# Design review: a minibinder against a secreted Streptomyces protein

Target sequence: MALLTASGLFALAAPADAHAAAGCSGRKVRTLPFSTGTLHVYRQGRYVCAVTLAENPGRERTMSASVQARGHRPVARKGKRTHRIGTPLVYAGHRCVRVAGEVGGGSTSSGWILC

Starting design, a 94-residue minibinder: MIELLREFLERYAGSPDKAATAKEIFAFLAPRDKRLPKIMFDILQGYAEENGASQEELVALAAAYYAANPGDDDDDDEDDYELAEELYREIRAQ

The predicted pose of the binder on its target:
């Protein structure tokens, strides 16, 4: 039991960015690399979630991730992180989505995808 | 119209059960207007996002909206969220 308890504690500590990733589950459907990181897009049923990962994790840098279902307001998270930041699950249904991610001075965005 | 949207936003913001309040709002709007439910949804989502809403809250809000507006799930039009954002800014200004 100690190793499982330690795993739980390590999960809380080691994947601090798992807070964002814990909101992202399901199948990874897109990967968008950019100069300072990578944006990963997940789909779970009718929901979409995006996670931005830093290429060179270290000191805190401003990071962001967003998902927009077509015709609706984008849902975004932004803040200072060392490793990653993710959006909550965003209901997209059958709508196309547009995603974006940022790490420091680098960023990426998609057009309308997952139509 | 903007006073109604403001009243609903305030009711949602102060609600101890936001999911139930959202359902009541959309149940009121959906039979009365074809566009206000979507506008209200985008306003509530923007408010929730700015106030750090949990994933659970955002999912429940979307579920309440799409339950009352099932046809919107498949709408691929390019209607923009800009109107909802403009109205939200006006509500926040007061």
């Amino acid at each position: 039991m100690a190793l499982l308890t330690a795993s739980g504690l390590f999960a809380l500590a080691a994947p601090a960015d798992a807070h964002a990733a814990a909101g992202c589950s399901g199948r990874k459907v897109r990967t968008l690399p950019f100069s300072t990181g990578t944006l990963h897009v997940y789909r779970q049923g009718r929901y979409v979630c995006a996670v931005t990962l830093a290429e060179n994790p270290g000191r805190e840098r401003t990071m962001s991730a967003s998902v927009q279902a077509r015709g609706h307001r984008p849902v975004a998270r932004k803040g200072k992180r060392t490793h990653r930041i993710g959006t909550p699950l965003v209901y997209a249904g059958h709508r196309c989505v547009r995603v974006a991610g940022e790490v420091g001075g680098g960023s990426t965005s998609s057009g309308w995808i997952l139509c | 119209m903007i006073e109604l949207l403001r009243e609903f936003l305030e009711r949602y913001a102060g609600s101890p059960d936001k999911a139930a309040t959202a359902k009541e709002i959309f149940a009121f709007l959906a039979p009365r207007d074809k566009r206000l439910p979507k506008i209200m949804f985008d306003i509530l989502q923007g408010y929730a996002e700015e106030n750090g809403a949990s994933q659970e809250e955002l999912v429940a809000l979307a579920a309440a909206y799409y339950a009352a507006n099932p046809g919107d799930d498949d709408d691929d039009d390019e209607d923009d969220y800009e109107l909802a954002e403009e109205l939200y800014r006006e509500i926040r200004a007061q």

The target is a secreted protein from Streptomyces, and the sequence shown may be just one domain of it. The site combines a patch formed by Tyr47, Pro88, Leu89 and Tyr91, a loop from Arg70 to Pro74 that leads into the Val75 strand, and a loop segment bearing His94 and Arg95. Arg46, Arg73 and Arg77 add to its basic character.

All structures and outcomes here are computed, so each verdict reflects a prediction and not a measurement. Each mutant is compared with the parent, meaning the best design up to that point.

## Helices 3 and 4 and the acidic loop

V59F/D76V is predicted to bind more weakly than the starting design. It puts an aromatic ring on the binder's helix 4 and removes a charge from the acidic loop that follows. Neither design docks in a reliable position, so contacts cannot explain the difference.

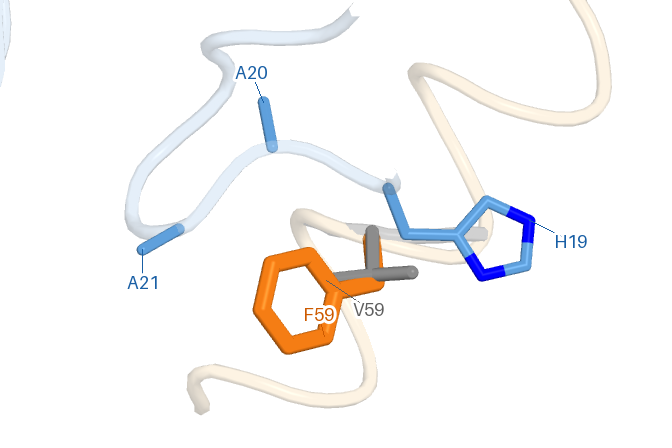
V59F near target His19, Ala20 and Ala21, with the old binder laid onto the new pose (old side chain gray, new one orange, target residues blue). The close-ups each come from a single predicted structure, whose polar contacts are dashed; a bond that most other predictions lack is treated as absent in the text.

F41Y/Q55Y is also a predicted loss. The binder gains a hydroxyl at position 41 in helix 3 and trades an amide for a bulky ring at position 55 in helix 4. Its placement remains uncertain, leaving no structural basis for blaming either tyrosine.

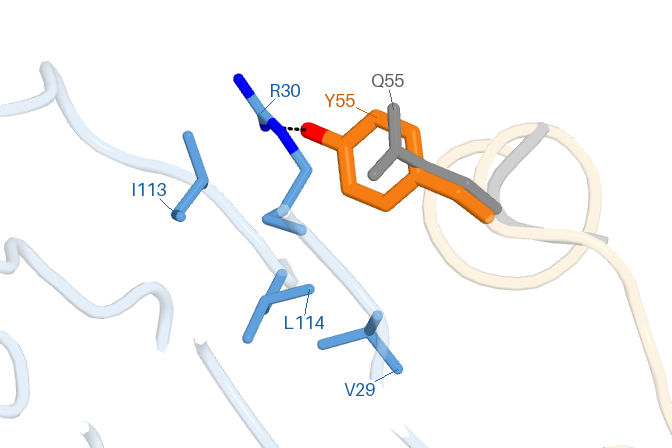
Q55Y near target Val29, Arg30, Ile113 and Leu114, with the old binder laid onto the new pose.

A63E/D72A brings a large predicted gain and becomes the parent. The binder now adopts a defined pose, in which Glu63 on helix 4 hydrogen-bonds to target Tyr47 and the backbone of loop residue Ala72 bonds to target Arg95. A carboxylate suits the tyrosine hydroxyl and its basic surroundings, while removing an aspartate may ease repulsion within the acidic loop. The share due to each change is unknown.

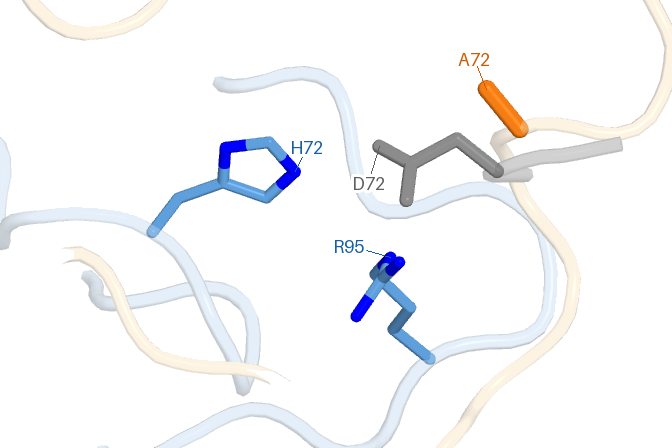
D72A with target His72 and Arg95.

## Position 49 and the Val75 strand

For E49I/D75E, predicted affinity is much lower. Glu49 on helix 3 lies against target Val75, hydrogen-bonds to the Ala76 backbone and pairs with Arg77; isoleucine keeps only the Val75 contact. Binder Asp75 pairs with target Arg70, rests on Arg95 and bonds to the Cys96 backbone, whereas the longer glutamate merely grazes Arg95. Polar contacts disappear at both positions, so either could contribute.

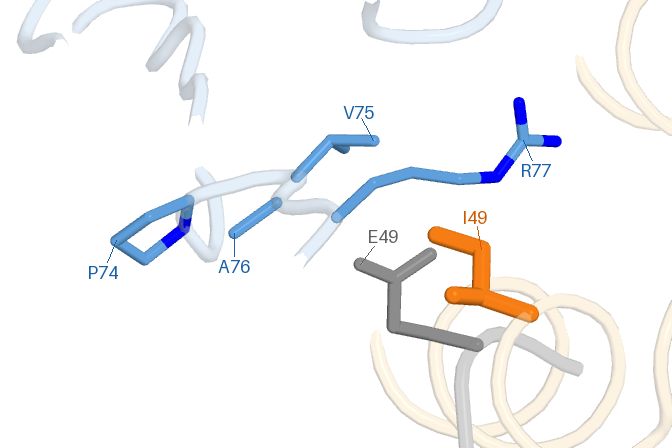
E49I with target Pro74, Val75, Ala76 and Arg77.

E49I/G71D is computed to be strongly unfavorable as well. Binder position 71, in the loop, has no lasting target contact as glycine or aspartate. Ile49 again gives up the bonds to target Ala76 and Arg77, and in both isoleucine mutants binder Ala53 loses target Arg77 and binder Gln55 leaves Pro88. The shared pattern suggests that E49I unsettles this parent, although it is never tested alone.

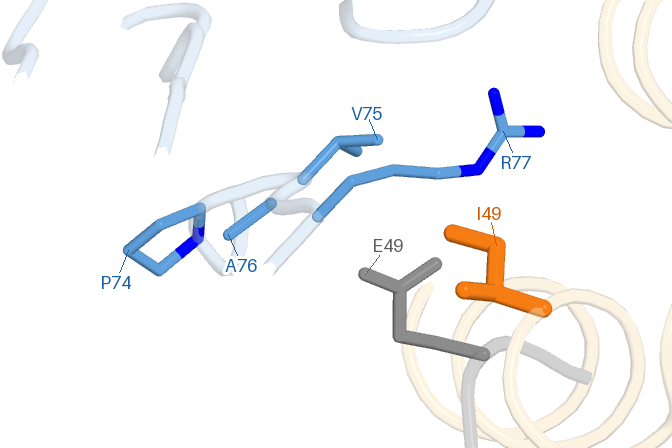
E49I beside the target stretch from Pro74 to Arg77.

K38F/E49V gives a large predicted loss. In the parent, Lys38 on helix 3 donates a hydrogen bond to the backbone of target Gly71 and leans on His72. Phenylalanine cannot make that bond, nor can valine reproduce the polar contacts of Glu49. The mutant has no dependable pose from which to separate the two effects.

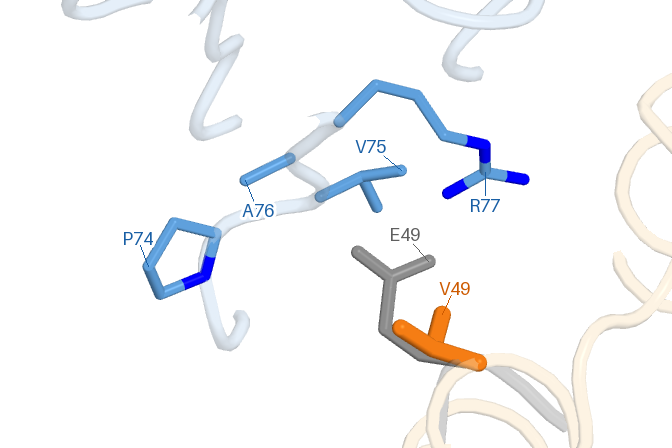
E49V overlaid on the parent's pose, with target Pro74, Val75, Ala76 and Arg77.

## Helix contacts at Tyr47, Leu89 and His72

V59W/D80Y is predicted to bind far more weakly. Binder Val59 sits against target Tyr47, while Asp80 on helix 5 only brushes target Gly71. Tryptophan may be too large for the space beside Tyr47, but the mutant cannot be placed with confidence, and the lost negative charge may also matter.

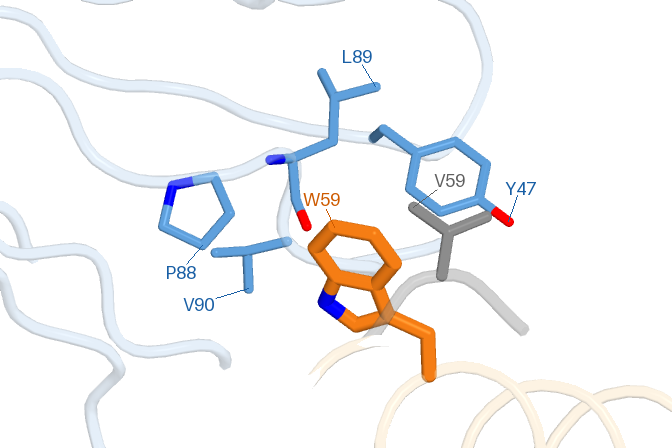
V59W with target Tyr47, Pro88, Leu89 and Val90.

Predicted affinity also falls sharply with A53G/V59T. The backbone of binder Ala53, in the loop before helix 4, bonds to target Arg77, which glycine scarcely reaches. Thr59 still meets target Tyr47, but binder Glu63 loses its bond to that ring's hydroxyl and the acidic loop loosens from target His94 and Arg95. A more flexible turn or a polar group in a hydrophobic contact could each shift the binder.

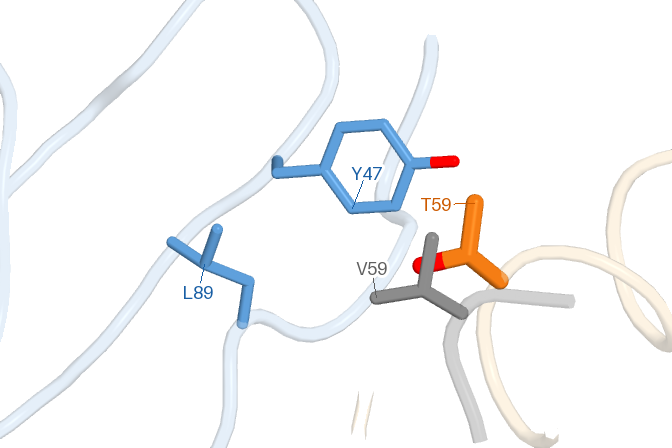
V59T with target Tyr47 and Leu89.

K38T/G46Y is computed to be highly unfavorable, and no clear binding mode survives. Threonine is probably too short to replace the bond from binder Lys38 to target Gly71. Gly46, also on helix 3, lies just within reach of target Arg73, and a tyrosine there may obstruct the close approach of the helix.

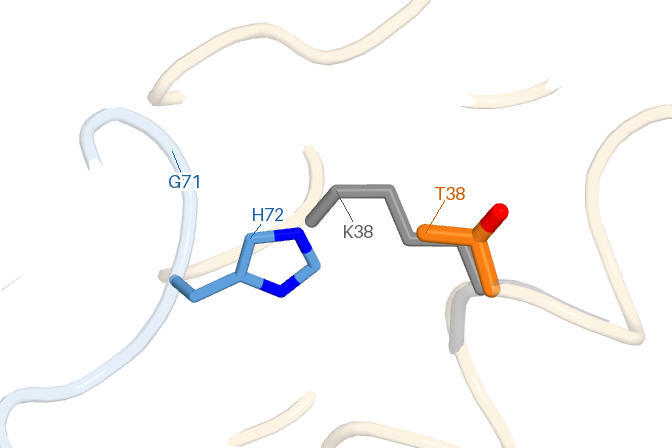
K38T overlaid on the parent's pose, with target Gly71 and His72.

G46R/Q55E produces another large predicted loss, again without a settled pose. Arginine at binder position 46 would bring bulk and like charge toward target Arg73. Binder Gln55 lies on target Pro88 and Leu89 and bonds to the Leu89 backbone; if its amide is the donor, glutamate cannot stand in for it.

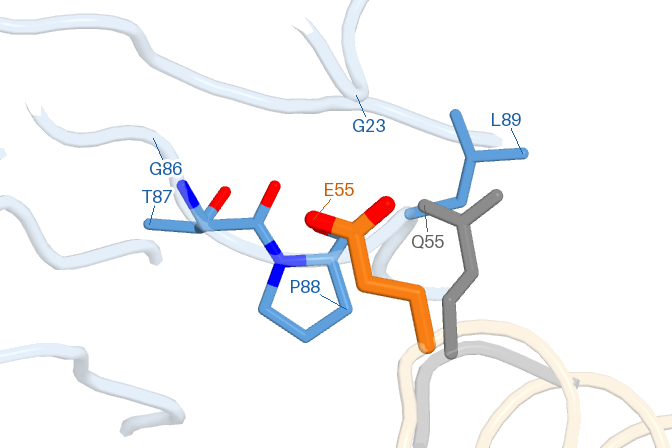
Q55E overlaid on the parent's pose, with target Gly23 and Gly86 to Leu89.

## Around the target's His72 loop

D42E/D79Q is predicted to bind much more weakly. On helix 3, Glu42 keeps the hydrogen bond that aspartate makes to target His72 and adds packing there, plus a bond to the Arg73 backbone. In the binder's loop, however, Gln79 loses the salt bridge to target Arg95, and Asp73 takes up that arginine while leaving target Gly93 and His94. The loop rearrangement may outweigh the added helix contacts.

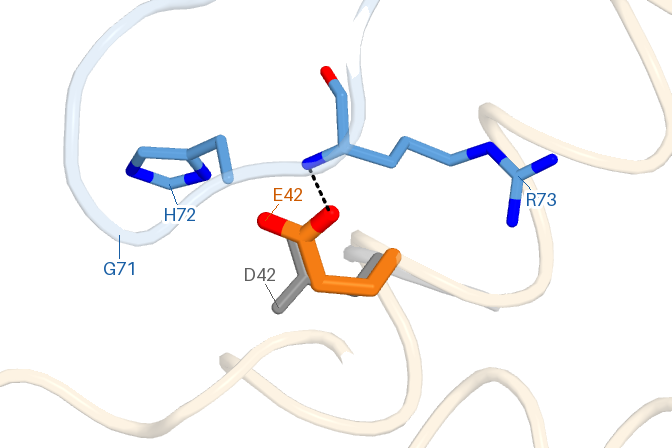
D42E with target Gly71, His72 and Arg73.

With K38Y/D75G, the predicted loss is large and the docking becomes uncertain. The binder gives up both the lysine that bonds to target Gly71 and the aspartate that pairs with target Arg70. Glycine may also make the loop harder to order. Every replacement of Lys38 has come with a second change, so its importance remains an inference.

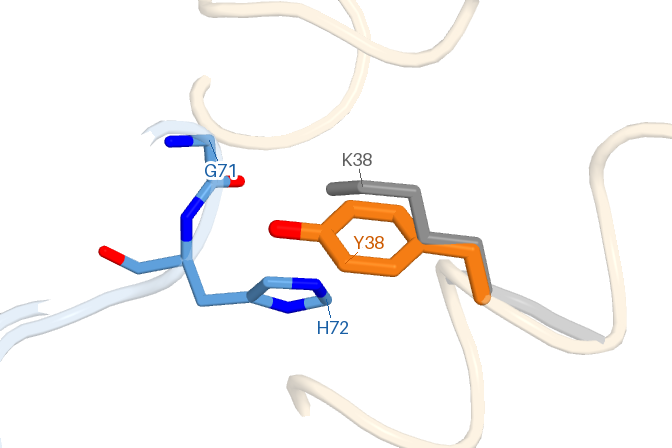
K38Y overlaid on the parent's pose, with target Gly71 and His72.

D80H/Y81H, on helix 5, is computed to be very unfavorable and leaves no reliable pose. Binder Asp80 is marginal to the interface, but Tyr81 spreads across target His72, Arg73 and Pro74. A smaller, more polar histidine would plausibly cover that loop less well, and removing an acid reduces the charge match to the site.

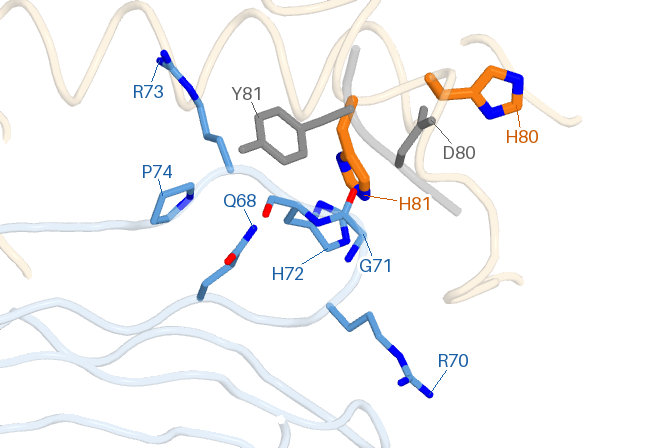
Y81H and D80H overlaid on the parent's pose, with target Gln68 and Arg70 to Pro74.

## Helix 4 and the tyrosine patch

Q55S/Y66V is predicted to bind more tightly, and both changes are carried forward. Ser55 keeps the backbone bond and packing at target Leu89 while releasing Pro88. Val66 gives up the tyrosine's hydrogen bond to target His72 and sits against Arg46 and Tyr91.

Smaller side chains may let the helices settle closer, since binder Phe41 now reaches target Tyr91 and binder Val59 reaches Leu89. The gain comes even though binder Glu49 loses its salt bridge to target Arg77.

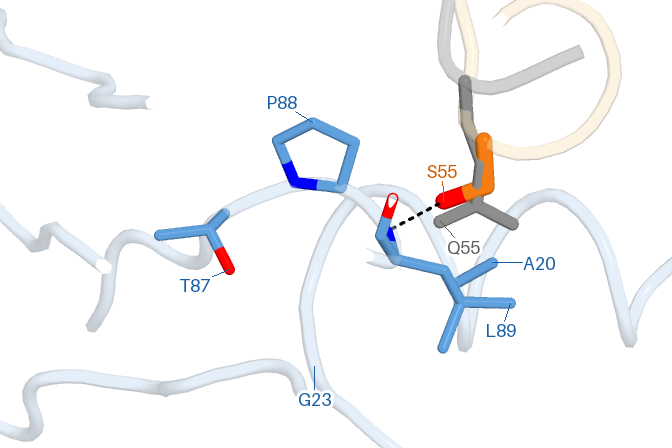
Q55S with target Ala20, Gly23, Thr87, Pro88 and Leu89.

Against this new parent, G46R/E63A has far lower predicted affinity. Binder Glu63 pairs with target Arg46 as well as bonding to Tyr47, and alanine can do neither. The loss of a defined pose fits an anchoring role for the glutamate, but G46R also appeared in an earlier mutant that failed to dock and could be responsible.

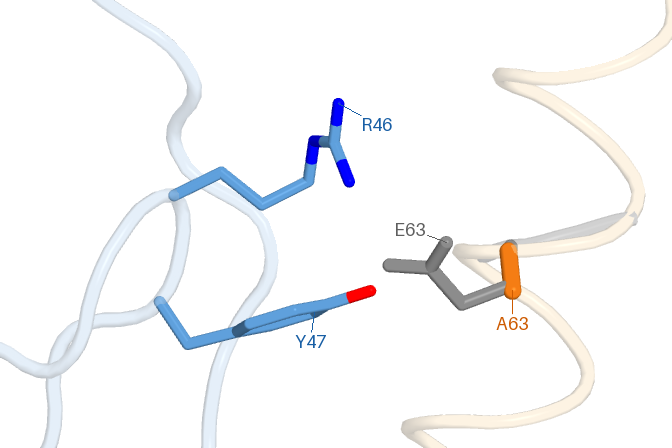
E63A overlaid on the parent's pose, with target Arg46 and Tyr47.

V59F/Y81I is a large predicted loss. Phe59 retains valine's contacts with target Tyr47 and Leu89, yet binder Ser55 comes away from Leu89 and binder Phe41 from Tyr91, as though the ring props the interface open. Meanwhile Ile81 touches only target Gly71, where tyrosine covers Gly71 through Pro74. Both excess bulk at 59 and lost coverage at 81 are plausible causes.

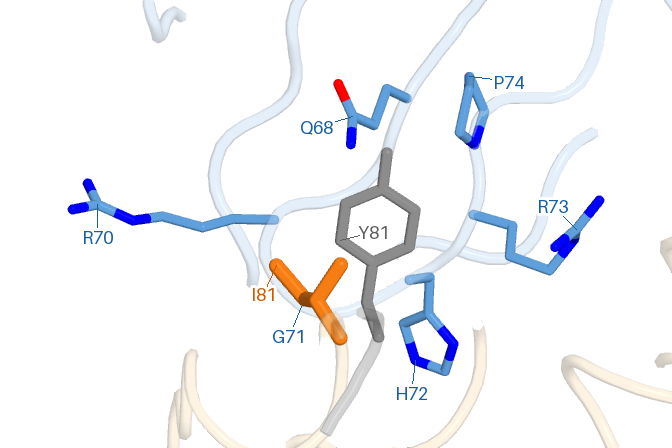
Y81I with target Gln68 and the loop from Arg70 to Pro74.

## Val75 and the surrounding arginines

E49V/E78S is computed to be favorable and becomes the parent. Val49 keeps the packing on target Val75, giving up a salt bridge to Arg73 and the bond to Ala76. Ser78, in the loop, drops a salt bridge to target Arg70 and only skims Gly71. Nearby, binder Asp73 gains packing on target His94 and the Asp74 backbone bonds to Arg95, while other loop contacts lapse.

These exchanges do not clearly explain the gain. E49V was earlier part of a large predicted loss, but there it came with K38F, in a parent whose Glu49 still paired with target Arg77. Either difference might account for the contrast.

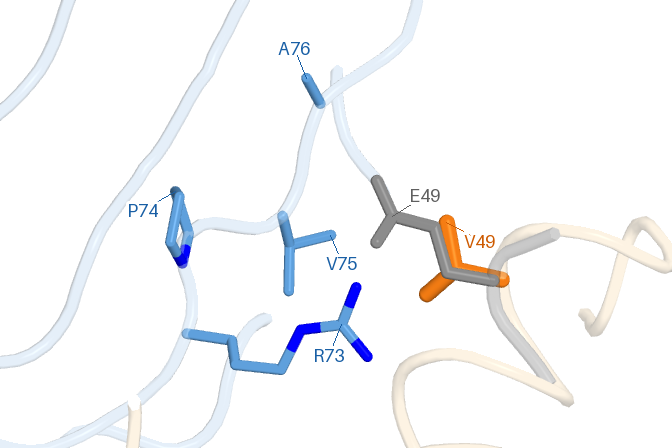
E49V with target Arg73, Pro74, Val75 and Ala76.

V49P/E63W is predicted to bind far more weakly, with no trustworthy placement. Proline lacks a backbone amide hydrogen and may distort helix 3 where valine meets target Val75. Tryptophan replaces the carboxylate that engages target Arg46 and Tyr47 with a large neutral ring. Either change might be enough to dislodge the binder.

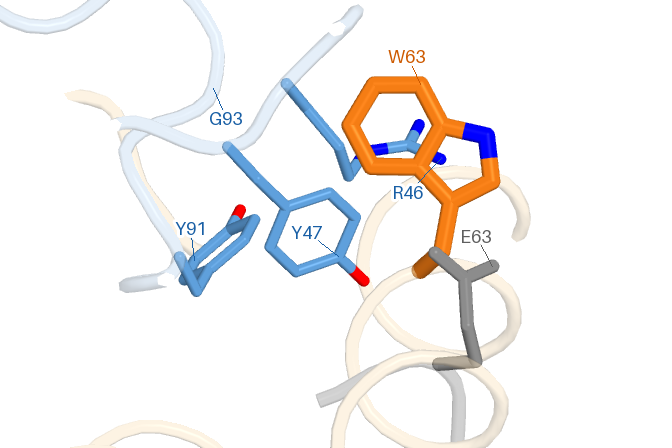
E63W overlaid on the parent's pose, with target Arg46, Tyr47, Tyr91 and Gly93.

V49I/D75L leaves predicted affinity essentially unchanged, and the parent is retained. Isoleucine meets target Val75 just as valine does. Leu75 loses the aspartate's salt bridge to target Arg70 but bonds to Arg95 through its backbone, and binder Asp74 gains a bond to target His94. In this setting, isoleucine at 49 appears tolerable and a charge at 75 dispensable, although opposing effects could be cancelling.

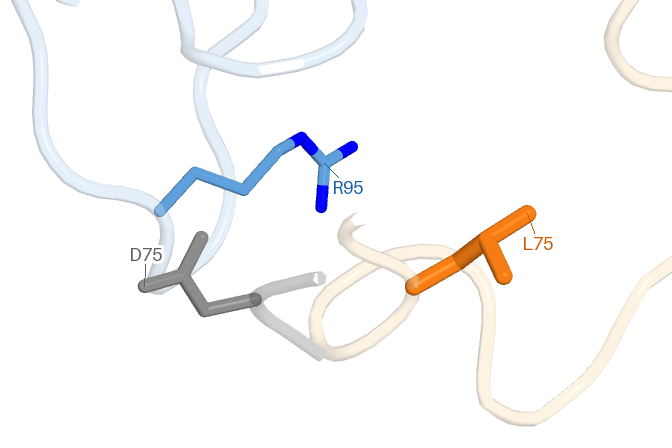
D75L beside target Arg95, with the old binder laid onto the new pose.

## The whole interface

The best design overall combines A63E/D72A, Q55S/Y66V and E49V/E78S. It has a confidently modelled interface and is predicted to bind far more tightly than the start.

Its sequence is: MIELLREFLERYAGSPDKAATAKEIFAFLAPRDKRLPKIMFDILQGYAVENGASSEELVALAEAYVAANPGADDDDDSDDYELAEELYREIRAQ

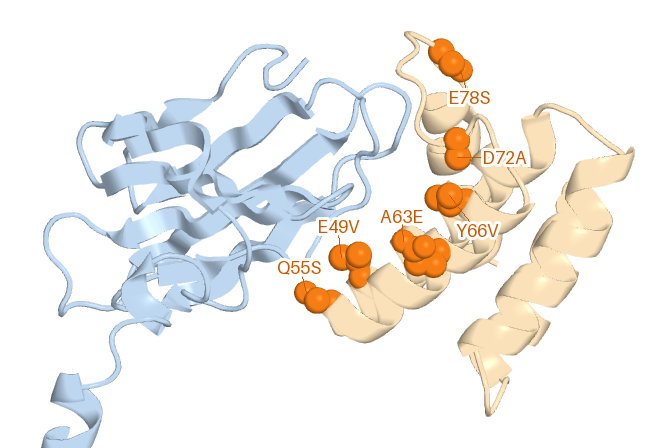
The final complex, with the target pale blue, the binder pale orange and side chains that differ from the start as orange spheres.

The predictions favor a compact helix 4 face against the target's Tyr47, Pro88, Leu89 and Tyr91. Binder Ser55, Leu58, Val59, Ala62, Tyr65 and Val66 supply it, with Glu63 pairing with target Arg46 and bonding to Tyr47. Position 59 appears to prefer a small hydrophobic side chain, as every mutant with an aromatic residue or threonine there is computed to be unfavorable.

Around the target's His72 loop, they favor a long hydrogen-bond donor at binder position 38, phenylalanine at 41, aspartate at 42 and a broad aromatic ring at 81. Valine at 49 suffices against target Val75 once Ser55, Val66 and Ser78 are present. The binder's loop holds target Tyr91, His94 and Arg95 through backbone bonds from Ala72 to Asp74, while its Asp73, Asp75 and Asp76 meet target arginines, though not every salt bridge seems necessary.

The predictions argue against bulk or positive charge at binder Gly46, proline in helix 3, and removal of Lys38, Glu63 or Tyr81. Because all changes came in pairs, these preferences are firmest where several mutants agree.